A tryptophan at the end of a helix, just ahead of a loop that begins with two glycines, was the most distinctive residue of the site on the target, a putative excisionase and DNA-binding transcriptional regulator. The binder was an antibody Fv. All structures and effects on binding described here were predicted by computation, and none was measured in an experiment.

The target sequence was: MTTQQTDKPEVFLTPDELVKRWGGTVVVGTLANWRNKGKGPKYTKIGGKVRYRESDIIDYENTKNGG

The starting design was: VH: EVQLVQSGAEVKKPGSSVKVSCKASGGIFRLYYYSWVRQAPGQGLEWMGGIVPLFDVVNYAQKFQGRVTITADESTSTAYMELSSLRSEDTAVYYCARMPIGGSVPGGNSWGQGTLVTVSS VL: NFMLTQPHSVSESPGKTVTISCTRSSGSDVLPVVYWYQQRPGSAPTTVIYRDDKRPSGVPDRFSGSIDSSSNSASLTISGLKTEDEADYYCQSKGLSVPDHVFGGGTKLTVL

Residues were numbered sequentially along each chain, without an antibody numbering scheme. The site comprised the target helix ending in W22, the loop from G23 to V27, and helical residues including W34, E61, K64 and N65. Each mutant was made from the current lead, initially the starting design, and compared with it.

Heavy-chain R30L ranked worse and was set aside. The CDR-H1 arginine had hydrogen-bonded to the backbone of target K64 and N65. A leucine side chain cannot make such bonds, which may explain the loss, although its own position was uncertain.

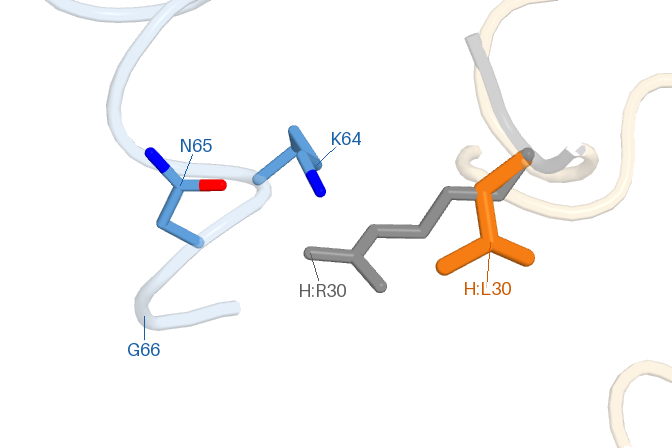
Heavy-chain R30L beside target K64, N65 and G66, with the old side chain in gray, the new one in orange and target residues in blue. In every panel, a dashed line is a polar contact in that particular model; the discussion ignores those that don't recur across predictions.

With heavy-chain F55M and light-chain K94E together, predicted affinity was lower. The CDR-H2 phenylalanine had rested against target W22, V26 and W34, and the CDR-L3 lysine against target G24. Neither replacement could be placed reliably, and their effects could not be separated.

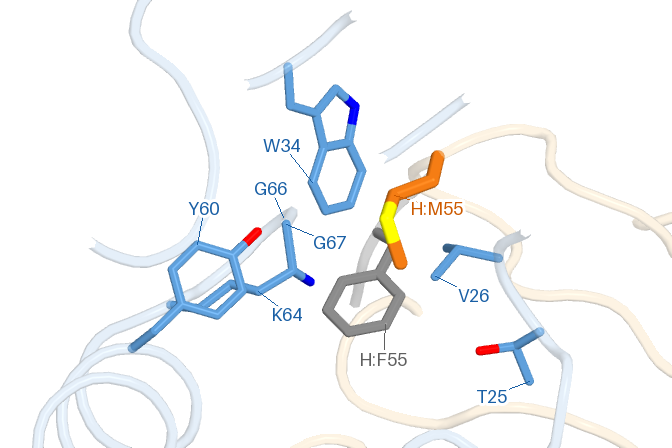
Heavy-chain F55M with target V26, W34, Y60, K64 and nearby residues.

Heavy-chain F55I, made alone, weakened the modelled interaction. The isoleucine had no well-defined placement where phenylalanine had met target W22, V26 and W34. This suggested that the patch needed a broad aromatic ring as well as hydrophobicity. The starting design remained the current lead.

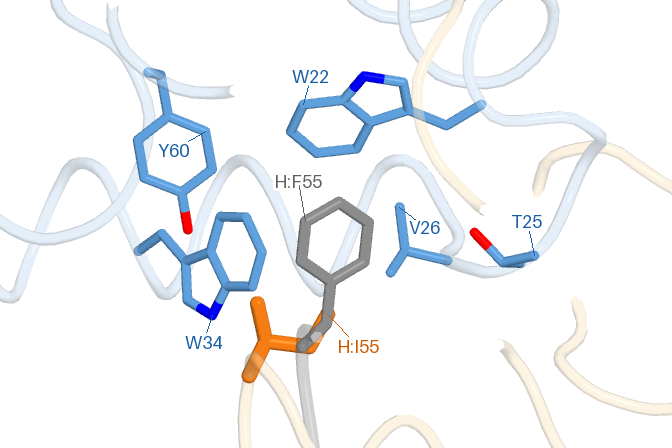
Heavy-chain F55I among target W22, T25, V26, W34 and Y60.

Heavy-chain G102L improved the modelled interface and was carried forward. The CDR-H3 glycine had only grazed target R21, W22 and E61, whereas leucine packed against E61, probably covering the nonpolar part of the glutamate. Light-chain K94 also gained a hydrogen bond to the target G24 backbone. These gains apparently outweighed the loss of hydrogen bonds from heavy-chain N59 to target T25 and light-chain P32 to target K20, and of packing between light-chain V33 and target G23.

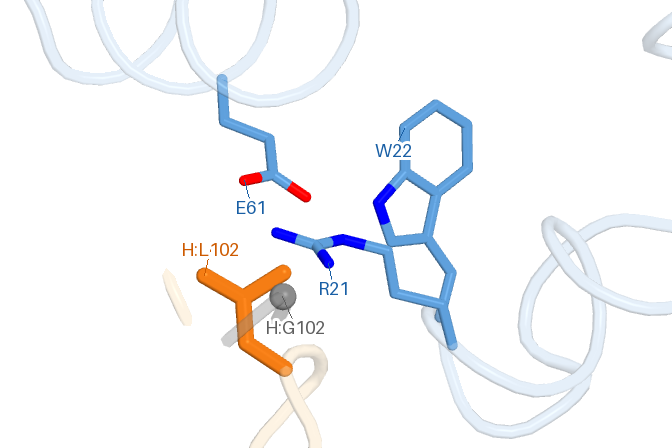
Heavy-chain G102L beside target R21, W22 and E61.

The combination of heavy-chain L102I and light-chain V33Y ranked better and became the current lead. Isoleucine preserved the contact with target E61. In CDR-L1, where valine had lacked a consistent partner, tyrosine reached target K20 and G23. That added reach was a plausible cause, but neither mutation was tested alone.

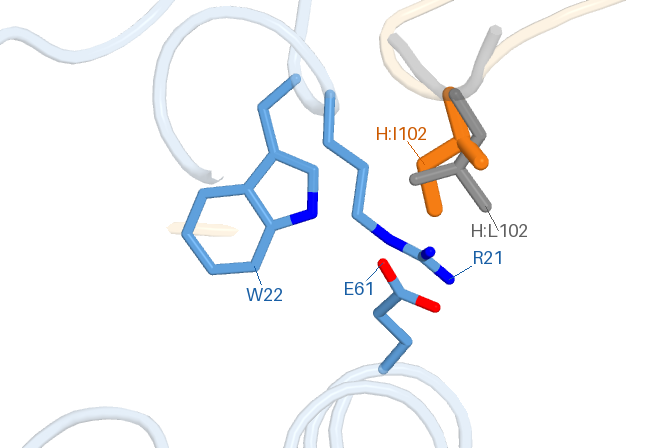
Heavy-chain L102I beside target R21, W22 and E61.

Predicted affinity was higher with heavy-chain G103P, which was retained. Proline lay against target R21, which glycine had scarcely reached, and light-chain P99 gained contact with target V27. Besides adding surface, the proline ring may have restrained CDR-H3 in a suitable conformation.

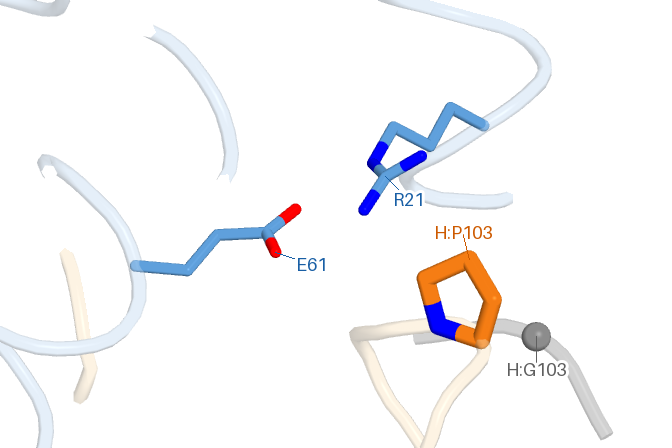
Heavy-chain G103P with target R21 and E61.

When heavy-chain V52D was paired with light-chain V98T, the modelled interface deteriorated, and both were dropped. Aspartate exchanged the valine's packing against target T25 for a hydrogen bond, while light-chain position 98 stayed at the fringe of target V27. Heavy-chain F55 gained contact with target K64, and light-chain D52 a salt bridge to target K20, so the contacts did not readily explain the result. Partial burial of the new charge was one possible cost.

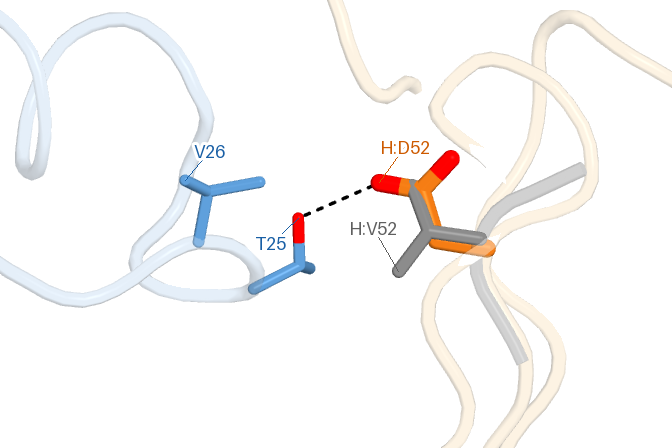
Heavy-chain V52D next to target T25 and V26.

Light-chain P32Q ranked below the current lead. Proline had leaned on target K20, but glutamine found no lasting contact, and light-chain L96 lost its packing with target V19. The rigid ring may have helped to position the neighbouring loops.

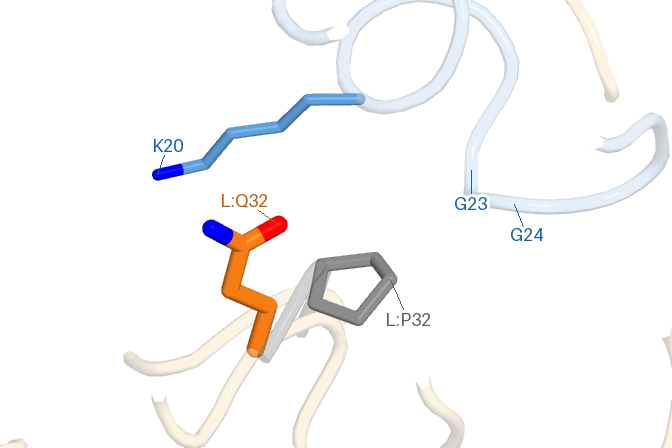
Light-chain P32Q near target K20, G23 and G24.

Light-chain K94Y strengthened the modelled interaction and joined the current lead. Lysine had touched target G24 and hydrogen-bonded to its backbone. Tyrosine bonded instead to the target K20 backbone and lay across K20, G23 and G24, its flat ring probably suiting a surface left open by glycines. Elsewhere, heavy-chain N59 regained its bond to target T25, heavy-chain I101 met the same threonine, and light-chain V30 met target D16, although light-chain Y33 lost contact with target G23.

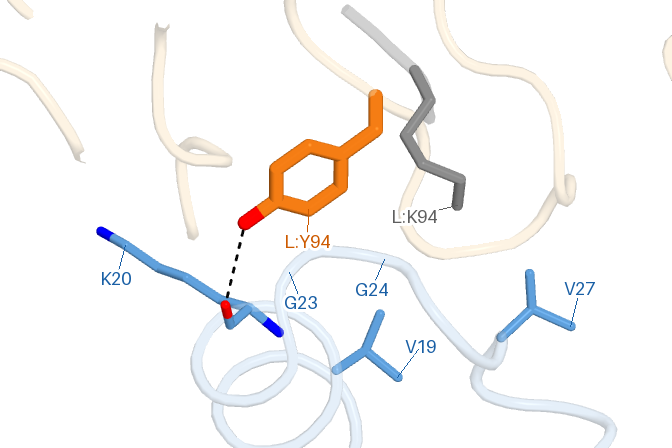
Light-chain K94Y with target V19, K20, G23, G24 and V27.

The mutant carrying heavy-chain V52N and light-chain H101R ranked better, and both mutations were kept. Asparagine preserved the packing against target T25 and added a hydrogen bond to it, without the charge of aspartate. Arginine bonded to the backbone of target G23, where histidine had bonded to that of G24. Heavy-chain F55 traded target V26 for K64, while packing lapsed between heavy-chain I101 and target T25 and between light-chain Y94 and target K20. The gain could be credited only to the pair.

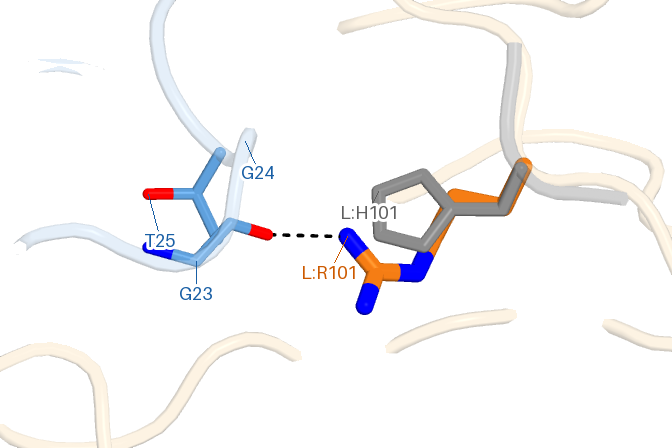
Light-chain H101R beside target G23, G24 and T25.

Heavy-chain N59E lowered predicted affinity and was not retained. The asparagine's hydrogen bond to the target T25 backbone disappeared, and glutamate merely brushed target T30. Unlike an amide, a carboxylate cannot donate a hydrogen bond, which may have mattered here. Other adjustments, including a bond from heavy-chain N52 to the T25 backbone, apparently did not compensate.

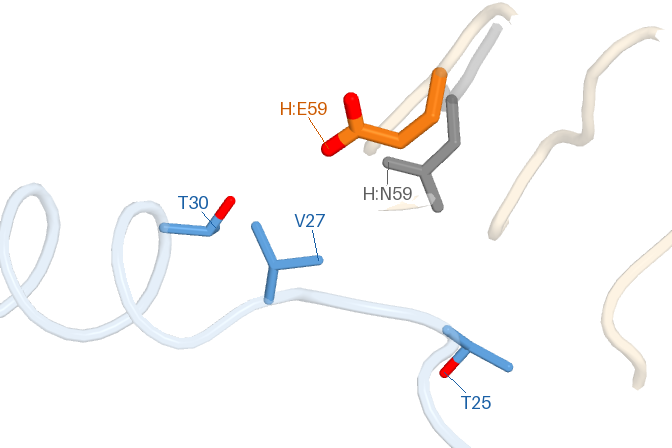
Heavy-chain N59E near target T25, V27 and T30.

Heavy-chain L31N and I102L together ranked about level with the current lead, which stayed in place. Asparagine only skimmed target N65 and G66, where leucine had packed against N65, and either isomer at heavy-chain position 102 contacted target E61. Both positions seemed tolerant, unless opposing effects cancelled.

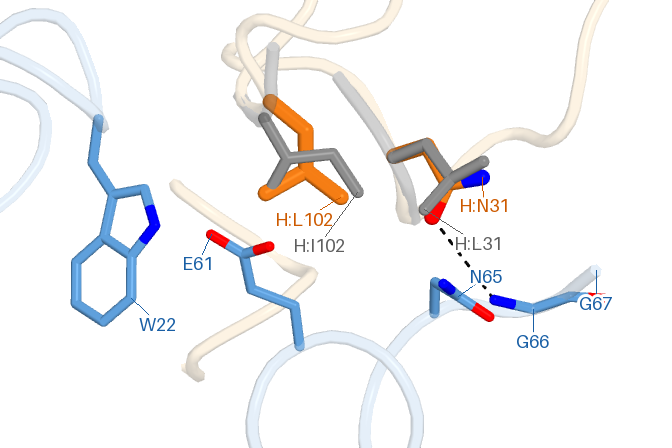
Heavy-chain I102L and L31N with target W22, E61, N65, G66 and G67.

Light-chain L31Q left predicted affinity essentially unchanged and was not adopted. Both residues hydrogen-bonded to target K20 through their own backbone, which probably made the side chain unimportant.

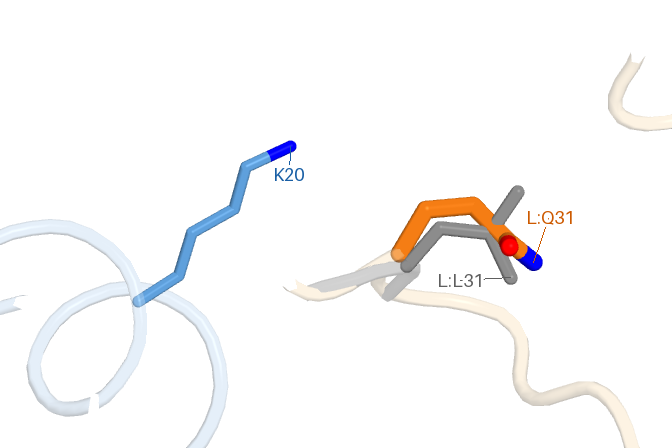
Light-chain L31Q beside target K20.

With light-chain L31I and R101M, the modelled interaction was about as strong as before, and neither was kept. Isoleucine maintained the backbone bond to target K20. Methionine lost the arginine's bond to target G23 and hardly engaged the loop, while light-chain Y94 regained packing with target K20. The arginine's bond thus appeared dispensable in this setting.

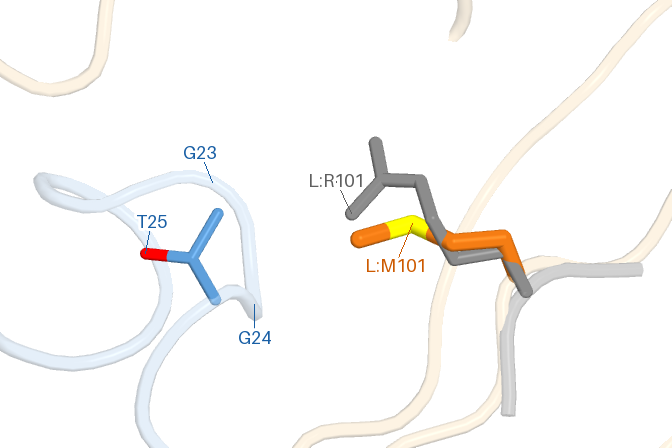
Light-chain R101M beside target G23, G24 and T25.

The modelled interface deteriorated with heavy-chain Y33D, which was discarded. Both side chains packed against target T25, but the surroundings shifted: heavy-chain N52 moved its hydrogen bond to the T25 backbone, heavy-chain I101 reached T25, and heavy-chain F55 exchanged target K64 for V26. The contacts gave no clear cause, though a small charged group may have covered the threonine less favorably than a ring.

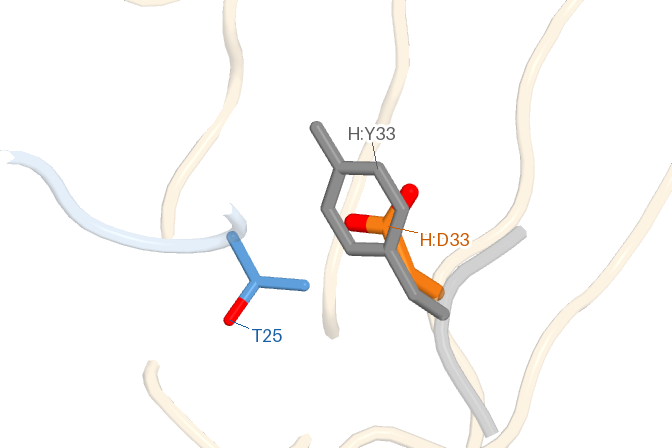
Heavy-chain Y33D next to target T25.

Light-chain S97D made no appreciable difference to the ranking, so the current lead stood. Serine had made only glancing contact with target V27 and V28. Aspartate sat near the like charge of target D16, while light-chain Y94 gained packing with target K20. Any repulsion was presumably small or offset.

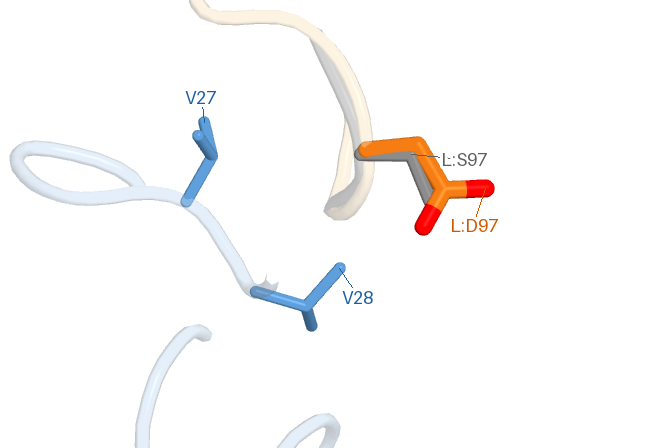
Light-chain S97D near target V27 and V28.

The best design overall carried heavy-chain V52N, G102I and G103P with light-chain V33Y, K94Y and H101R. It ranked far better than the start, and its interface was predicted with confidence.

Its sequence was: VH: EVQLVQSGAEVKKPGSSVKVSCKASGGIFRLYYYSWVRQAPGQGLEWMGGINPLFDVVNYAQKFQGRVTITADESTSTAYMELSSLRSEDTAVYYCARMPIIPSVPGGNSWGQGTLVTVSS VL: NFMLTQPHSVSESPGKTVTISCTRSSGSDVLPYVYWYQQRPGSAPTTVIYRDDKRPSGVPDRFSGSIDSSSNSASLTISGLKTEDEADYYCQSYGLSVPDRVFGGGTKLTVL

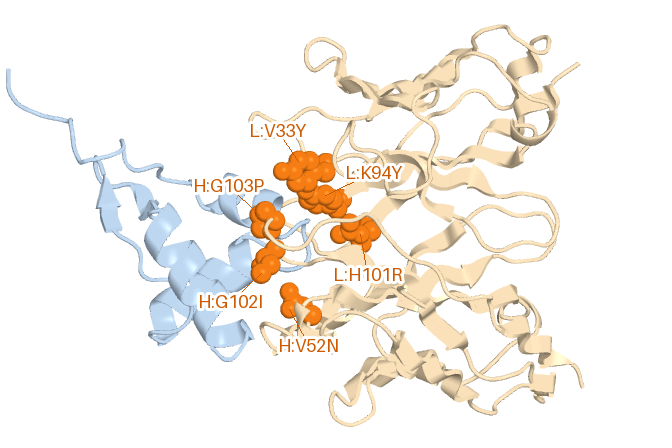
The whole final complex, with the target in pale blue, the binder in pale orange and side chains that differ from the start as orange spheres.

Taken together, the predictions favored a binder that covered this target with rings and aliphatic groups while hydrogen-bonding to its exposed backbone. On the heavy chain, that meant an aromatic residue at 55 against target W22, W34, Y60 and K64, leucine or isoleucine at 102 against target E61, and proline at 103 against target R21. Target T25 was best surrounded by the neutral heavy-chain residues Y33, N52 and N59, while heavy-chain R30 held the backbone of target K64 and N65. On the light chain, the predictions favored tyrosine at 94 over the target's paired glycines, proline at 32, and tyrosine at 33 beside target K20, although support for light-chain Y33 and heavy-chain N52 came only from paired mutations. Light-chain positions 31, 97 and 101 appeared more permissive. The changes to avoid, by these predictions, were acidic side chains around target T25 and replacement of the heavy-chain F55 ring or R30 hydrogen-bond donor with an aliphatic group.